# Antibody Fv replacements against a colicin D immunity protein domain

Target, a bacterial colicin D immunity protein domain-containing protein: MTLTTIPDELILLVTRYLEGALTLDEFEDAFITRTWDSDRLSHEQTKSFIYDVEHALVEHRAGLLSEEELRRELTWRIEQALMSMLDGAE

Starting antibody Fv: VH: EVQLVESGGGLVQPGGSLRLSCAASGYTQKLNFVNWVRQAPGKGLEWVGRIFAMFGFKQYSGKFKGRFTISADTSKNTAYLQMNSLRAEDTAVYYCARVLKRGGGRIDVWGQGTLVTVSS VL: DIQMTQSPSSLSASVGDRVTITCRSSQSNYRHSGKSYLEWYQQKPGKAPKLLIYKASTLSSGVPSRFSGSGSGTDFTLTISSLQPEDFATYYCFQYESFSYTFGQGTKVEIK

The two are predicted to dock like this:
């Protein structure tokens, strides 16, 4: 387990959606399935990432974000996560 | 010292293809985040695209989507720019550049560039 | 699409002058507006660009303190407090965000 990194499988789910390999419904199902009971074992950075992705999905389903806006939000979240995972000082 | 060396430039006819390479060398961490930037003669800098190599996560400027593909081979510590259906306006020096987290910047190590000339 | 517009496109100044270059983006990311991914690059003829400033105002390692950056949102400024002969170059702003990665058109600084 990496002390400060978000699990690779969560990153891959989001990036597969953003690159068109998953539909929104496929992504949402897979992400929720992977995360619904993992909060108790996750580090703070991972909990924040899960919350932020789930919140964006909720905003989209509530009509507060278009799918284009959802994709922009998730791209931002992924880039922040990836930048924090670059080799070097933490 | 990290060094980035672009290669694969040259003269190509319109409609042709070319693959550029960006090799990292020296004592350094693996090549994870690479940008491609180009500059036409006498013109400004133009961002082409980038890759996070660990996840294969790519983004492109809309101008190049569909014609250019960025990839990486982490076992060779090398990134690539595949350019297809080349046009005269693609004539430029192509730079690869990486982000070094220790340096604090986003794009702070650049190669010397490789010239691509698309001409009849 | 985000456009980055620099002003001026070129300028001439004397050694010792204070030089100011501005960069305006066509939009700001409202959801994350407290974060600025604006960078300044210097490029001399025949050379690759060099990072001067990132996060709008943070100097890159080894960059002289006469360079400074400021601004937020859509309006950003690069200042050279006392122009030196080695500062003859073209300067580019660069916006680095999740959906837009765009250089400004450049500002050429000529020293008289």
């Amino acid at each position: 387990m990496t002390l400060t990194t978000i699990p690779d499988e969560l990153i891959l789910l989001v990036t597969r959606y953003l690159e068109g390999a998953l539909t929104l419904d496929e992504f949402e199902d897979a992400f929720i399935t992977r995360t619904w009971d993992s909060d108790r074992l996750s580090h703070e950075q991972t909990k924040s990432f899960i919350y932020d992705v789930e919140h964006a999905l909720v905003e989209h389903r509530a009509g507060l974000l278009s799918e284009e806006e959802l994709r922009r939000e998730l791209t931002w979240r992924i880039e922040q996560a990836l930048m924090s995972m670059l080799d070097g000082a933490e | 010292e990290v060094q980035l060396v672009e290669s694969g430039g040259g003269l190509v006819q319109p409609g042709g293809s070319l693959r550029l390479s960006c090799a990292a060398s020296g004592y350094t961490q693996k090549l994870n985040f690479v940008n491609w930037v180009r500059q036409a003669p006498g013109k400004g800098l133009e961002w082409v695209g980038r890759i996070f190599a660990m996840f294969g996560f790519k983004q492109y400027s809309g101008k190049f989507k569909g014609r250019f593909t960025i990839s990486a081979d982490t076992s060779k510590n090398t990134a690539y720019l595949q350019m297809n259906s080349l046009r005269a306006e693609d004539t430029a020096v192509y730079y690869c550049a990486r982000v070094l987290k220790r340096g604090g910047g986003r794009i702070d190590v650049w190669g010397q560039g490789t010239l691509v000339t698309v001409s009849s | 699409d985000i456009q980055m517009t620099q002003s001026p496109s070129s300028l001439s100044a004397s050694v010792g002058d204070r030089v100011t270059i501005t960069c305006r983006s066509s939009q700001s990311n409202y959801r994350h507006s407290g974060k600025s991914y604006l960078e300044w690059y210097q490029q001399k003829p025949g050379k690759a660009p060099k990072l001067l400033i990132y996060k709008a105002s943070t100097l890159s390692s080894g960059v002289p303190s006469r360079f400074s950056g400021s601004g937020s949102g859509t309006d950003f400024t690069l200042t050279i407090s006392s122009l030196q002969p080695e500062d003859f170059a073209t300067y580019y702003c660069f916006q680095y965000e999740s959906f837009s990665y765009t250089f400004g058109q450049g500002t050429k600084v000529e020293i008289k």

The site was mostly helical, with one face running from D8 to E19 and another from R72 to D87, followed by A89 in a loop. Antibody residues carry H: (heavy) or L: (light) and are numbered sequentially along each chain; target residues have no prefix. Every structure and binding verdict here came from calculation, not experiment. Each design was built on and compared with the incumbent, the best so far.

## CDR-L1 and the heavy-chain loops

The first design was L:R31->N + L:H32->D. The arginine had formed salt bridges with E59 and E73 and lain against L65, while the histidine hydrogen-bonded to E73 and touched W76. The predicted effect was strongly negative, and no reliable binding pose emerged. Removing a positive charge and adding a negative one beside two glutamates probably spoiled the electrostatic match.

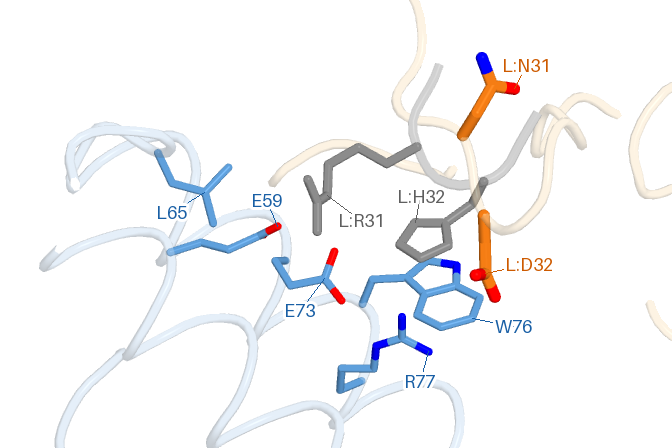
L:R31->N + L:H32->D near E59, E73 and W76, with old side chains gray, new ones orange and target residues blue. Throughout, dashed lines are the polar contacts of just the one model drawn; the text follows the consensus of the predictions, so the two can differ.

In H:G56->S + H:F57->E, the glycine had grazed E19 and the phenylalanine had rested on T15, L18, E19 and I78. This was expected to hurt badly. The complex could not be modelled confidently, plausibly because a carboxylate suits neither hydrophobic neighbors nor E19.

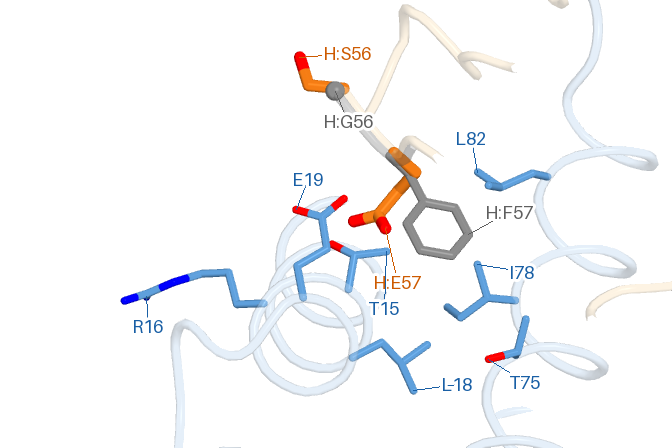
H:G56->S + H:F57->E overlaid on the earlier pose, near T15, L18, E19 and I78.

H:F52->K + H:K101->S replaced side chains lying against L82 and L86, respectively. It was expected to be a much weaker binder and had no dependable pose. Burying lysine against leucine was one possible cause.

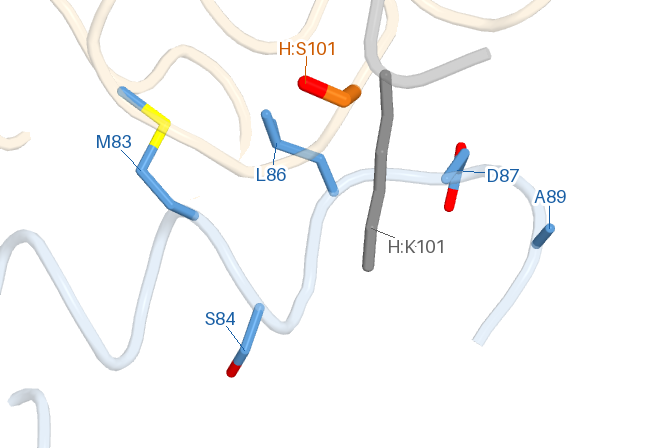
H:K101->S overlaid on the earlier pose, near L86, D87 and A89.

H:L31->Y + H:D108->R altered two residues without steady target contacts. The pair was predicted to be beneficial and became the incumbent. The tyrosine reached M85, while the arginine stayed off the target. H:F57 shifted from L18 and E19 toward E79, which H:Q59 also met. Extra packing or a more positive charge facing an acidic target could explain the gain.

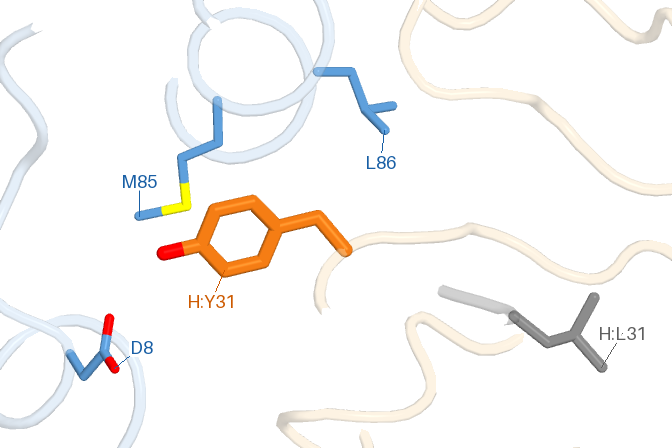
H:L31->Y near D8, M85 and L86, with the old binder overlaid on the new pose.

Next came H:Y31->H + H:N32->Y + H:F55->L. The tyrosine had covered M85, the asparagine had brushed L86, and the phenylalanine had nestled among D8, I11 and L82. The trio was predicted to be highly deleterious, with no trustworthy pose. Leucine may have underfilled that pocket, though the other replacements could also have contributed.

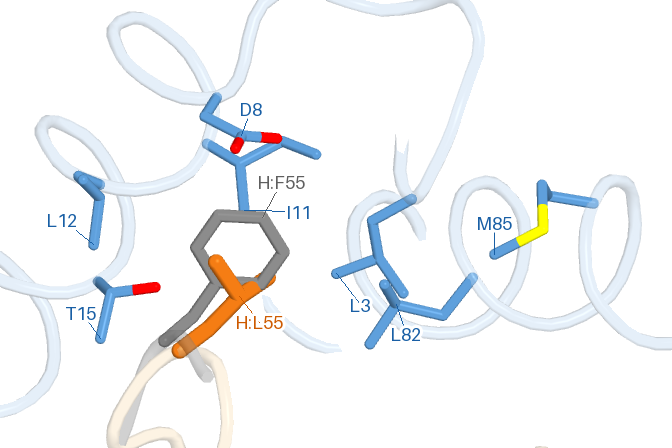
H:F55->L among D8, I11, L12 and L82.

## Around W76 and D8

L:H32->N + L:Y96->L exchanged the histidine at E73 and W76, plus a tyrosine with no persistent contact. It was predicted to be neutral, so the incumbent stayed. Asparagine only skimmed W76 and Q80, leucine made no steady contact, and L:R31 lost its E59 bridge but gained W76. The histidine's hydrogen bond therefore looked dispensable.

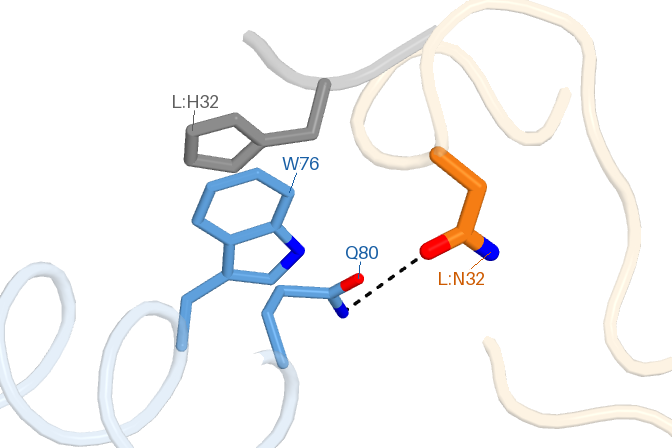
L:H32->N near W76 and Q80, with the old binder overlaid on the new pose.

Before H:K30->H + H:G104->K, the lysine had paired with D8 and the glycine had just reached D87. The predicted effect was negative. Neither new residue engaged the target consistently, so the lost salt bridge was a likely cost, perhaps alongside reduced loop flexibility.

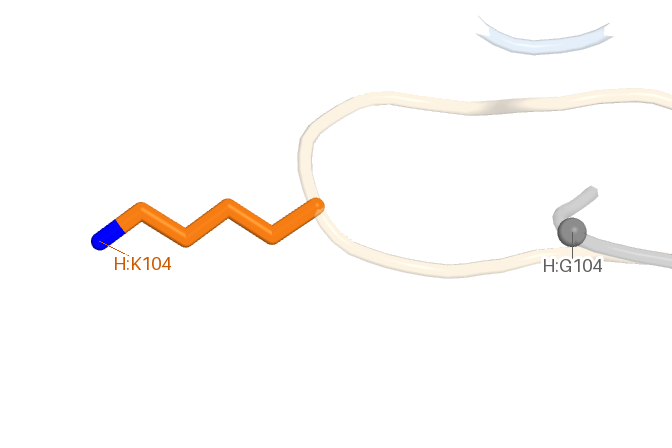
H:G104->K, with the old binder overlaid on the new pose and no target residue near enough to draw.

H:F55->W + L:H32->Y enlarged both the ring against D8, I11 and L82 and the one beside E73 and W76. A much weaker binder was expected. No convincing pose was found, and crowding at either position might have been responsible.

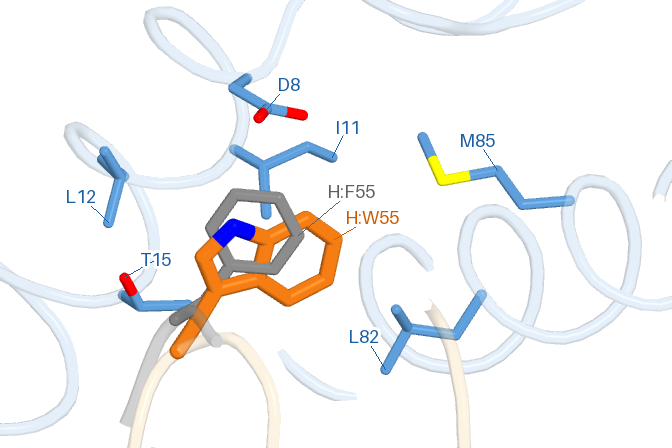
H:F55->W among D8, I11, L12 and L82.

L:H32->S + L:S98->Y changed that same histidine and a serine touching W76. This was expected to help, and it became the incumbent. L:S32 drew clear of the target, while L:Y98 lay against W76 and made a backbone hydrogen bond to E79. L:R31 traded E59 for W76, approaching the like-charged R77. L:Y37 gained a hydrogen bond to D87, and H:Q59 lost its packing against E79. The smaller residue may have let its neighbors settle around W76, but neither replacement was tested alone.

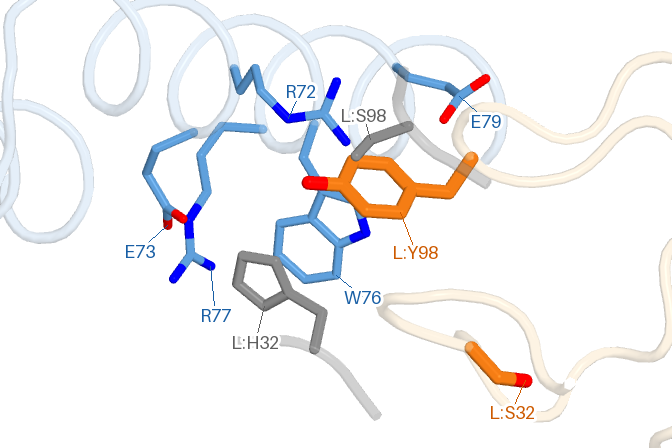
L:H32->S + L:S98->Y near E73, W76 and E79.

## The helix from R72 to D87

H:F52->D + H:G56->L replaced the ring on L82 and the glycine bordering E19. The predicted effect was severely negative, and the pose became uncertain. As with lysine earlier, a charge at H:52 probably suited the hydrophobic surface poorly, although H:G56 may also have been needed for the turn.

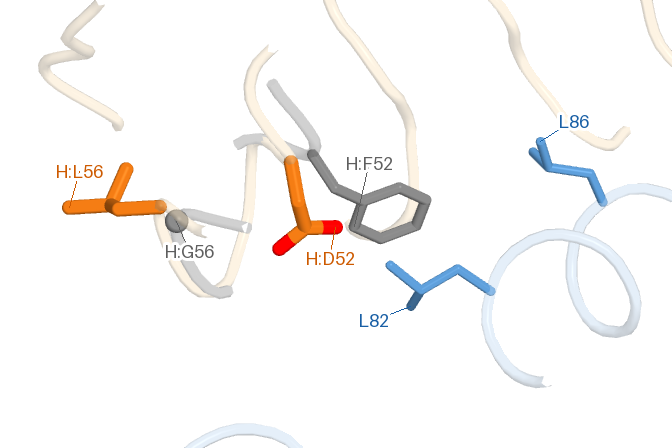
H:F52->D + H:G56->L overlaid on the earlier pose, near L82 and L86.

In H:V99->R + H:K101->S + L:Y98->S, the valine had lacked a steady contact, the lysine had touched A89, and the tyrosine had engaged W76 and E79. The combination was predicted to be strongly deleterious. Arginine reached L86 and formed a salt bridge with D87, but the serines only grazed L86 and E79, and H:Q59 lost its hydrogen bond to E79. The bulky arginine may have nudged the interface out of register.

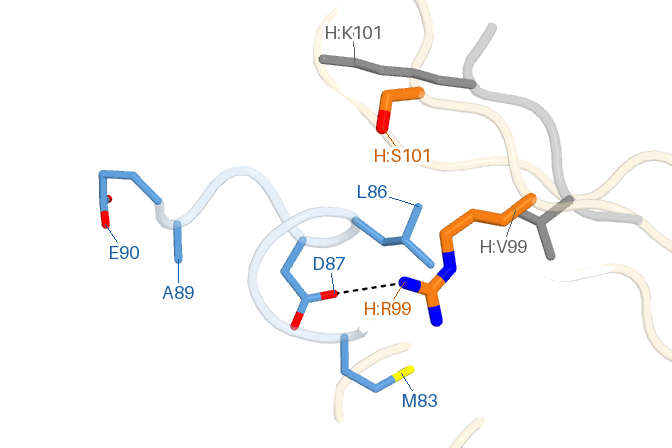
H:V99->R + H:K101->S near L86, D87 and A89.

L:E97->D + L:Y101->W changed a glutamate at the edge of E79 and a tyrosine hydrogen-bonded to it. It was expected to hurt considerably. Both new residues merely brushed E79, L:Y37 lost M83 and D87, and L:K55 lost its D87 salt bridge. Tryptophan lacks tyrosine's hydroxyl, and its bulk may have displaced the light chain.

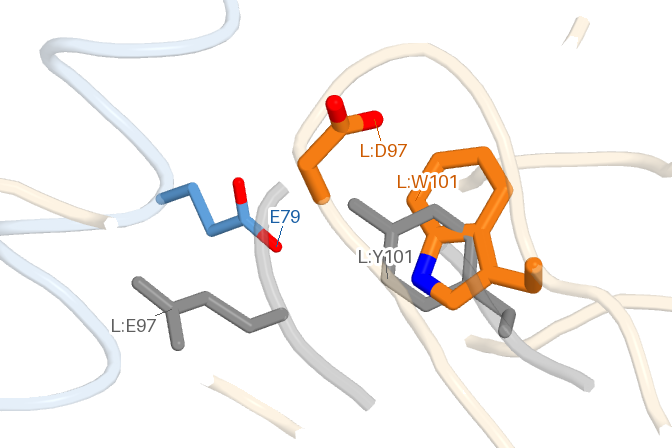
L:E97->D + L:Y101->W beside E79.

H:L100->D + H:K101->S + L:Y98->S combined a leucine that had no lasting contact with the lysine at A89 and the tyrosine at W76 and E79. The predicted effect was positive, making this the incumbent. H:D100 lightly touched L86, and H:S101 kept A89. The restored L:S98 hydrogen-bonded to W76 and, through the backbone, to E79, while L:F99 gained W76. Both serines had also appeared with H:V99->R, so the contrast pointed to that arginine being costly, the aspartate being helpful, or both.

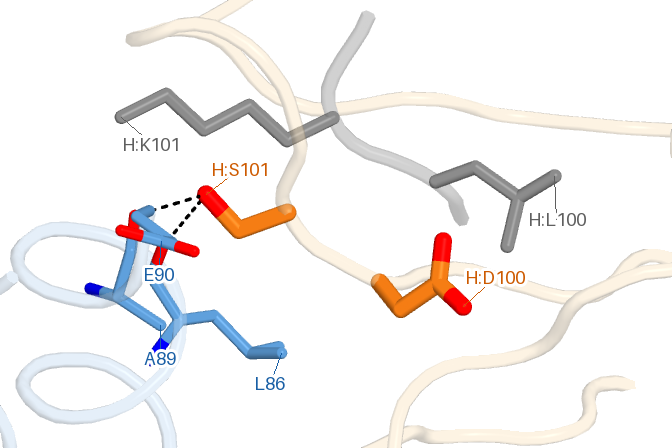
H:L100->D + H:K101->S near L86, A89 and E90.

With H:Q59->N + L:F99->W, the residues replaced had hydrogen-bonded to E79 and covered R72, T75 and W76, respectively. A far weaker binder was expected. Asparagine seemed too short to reach E79, and tryptophan retained only T75. H:F33 and H:F57 also lost L82, and H:F55 lost its backbone bond to T15, suggesting a wider shift.

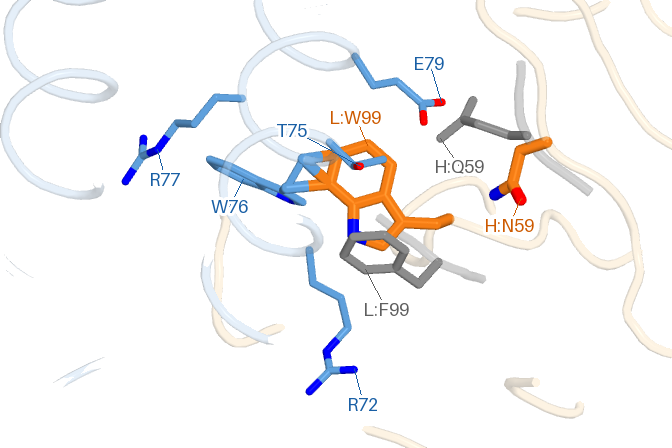
H:Q59->N + L:F99->W near R72, T75, W76 and E79.

## Both flanks of the site

H:D100->M + L:R31->N replaced the aspartate near L86 and the arginine that bridged to E73 and held W76 by packing and a backbone hydrogen bond. This was predicted to be very deleterious. Methionine only grazed E90, and asparagine W76. The hydrogen bonds from H:Y31 to D8 and L:S98 to W76 also disappeared. Losing the arginine's charge and reach was a plausible cause, consistent with the first design.

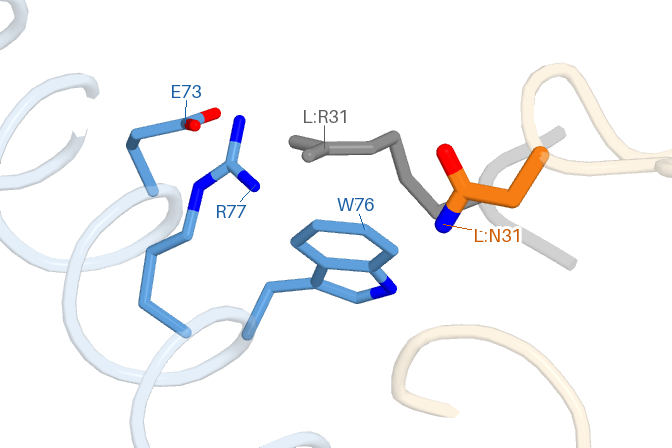
L:R31->N near E73, W76 and R77.

H:F55->L + H:F57->A + L:F99->L removed three rings. The first had contacted D8, I11, L12, T15 and L82; the second T15, T75, I78, E79 and L82; and the third R72, T75 and W76. The loss was expected to hurt greatly. No credible pose remained, presumably because too much buried surface had gone.

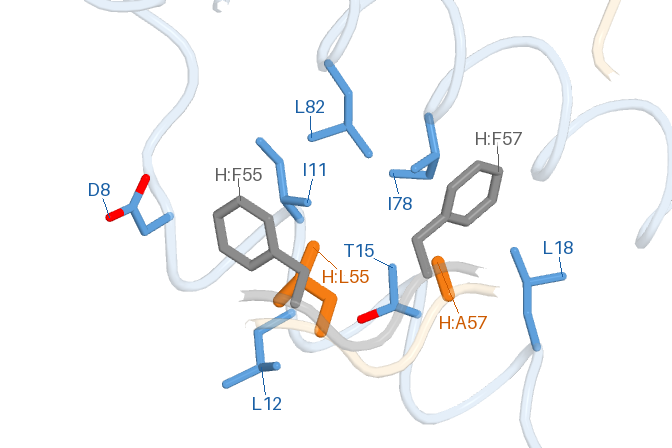
H:F55->L + H:F57->A overlaid on the earlier pose, near I11, L12, I78 and L82.

H:Y31->P + H:R106->K replaced the tyrosine bonded to D8 and an arginine that lay on L86 and paired with D87. The predicted effect was negligible, and the incumbent stood. Proline skimmed L86, while lysine preserved the D87 bridge and touched E90. New contacts from H:N32 to L86 and from L:Y30 to E73 and W76 may have offset the losses.

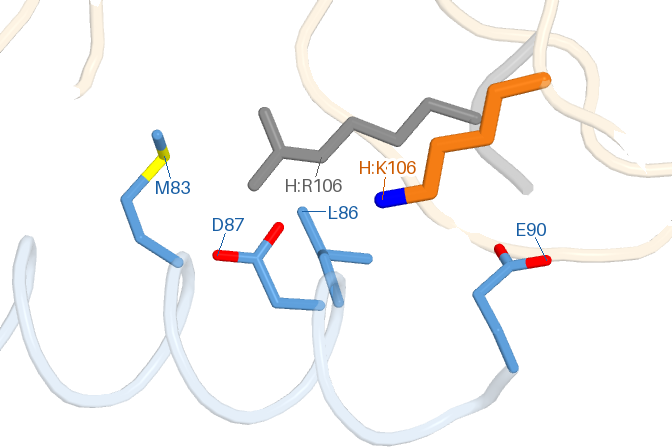
H:R106->K near L86, D87 and E90.

## What the target wanted

The best design carried H:L31->Y + H:L100->D + H:K101->S + H:D108->R + L:H32->S. It had a confidently modelled interface and was expected to be a much stronger binder than the start.

Final sequence: VH: EVQLVESGGGLVQPGGSLRLSCAASGYTQKYNFVNWVRQAPGKGLEWVGRIFAMFGFKQYSGKFKGRFTISADTSKNTAYLQMNSLRAEDTAVYYCARVDSRGGGRIRVWGQGTLVTVSS VL: DIQMTQSPSSLSASVGDRVTITCRSSQSNYRSSGKSYLEWYQQKPGKAPKLLIYKASTLSSGVPSRFSGSGSGTDFTLTISSLQPEDFATYYCFQYESFSYTFGQGTKVEIK

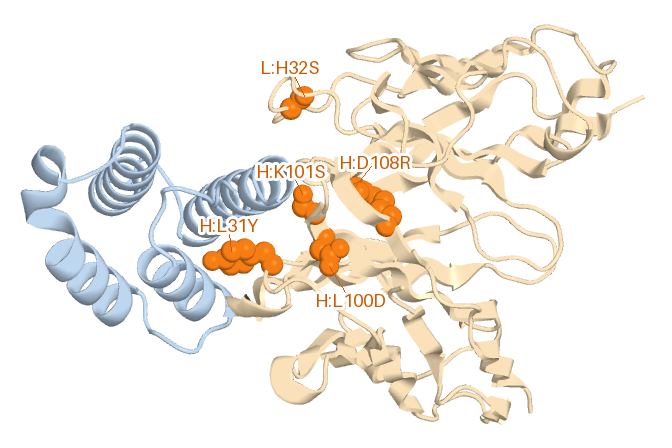
The final complex, with the target pale blue, the binder pale orange and side chains changed from the start shown as orange spheres.

Because replacements always came in groups, preferences at single positions remained inferences. The predictions favored keeping phenylalanine at H:52, H:55 and H:57, against the hydrophobic surface of I11, L12, I78, L82 and L86, and at L:99, against R72, T75 and W76.

Around that core, they favored positive charges facing acids: L:R31 at E73, H:K30 near D8, and arginine or lysine at H:106 for D87. H:R50, never varied, paired with E79, which also took hydrogen bonds from H:Q59 and L:Y101. Small polar residues suited L:32 and H:101, and L:98 accommodated serine or tyrosine.

The predictions disfavored charged or smaller replacements for the core rings, tryptophan at H:55, L:99 or L:101, asparagine at L:31 or H:59, and arginine at H:99, even with its added salt bridge.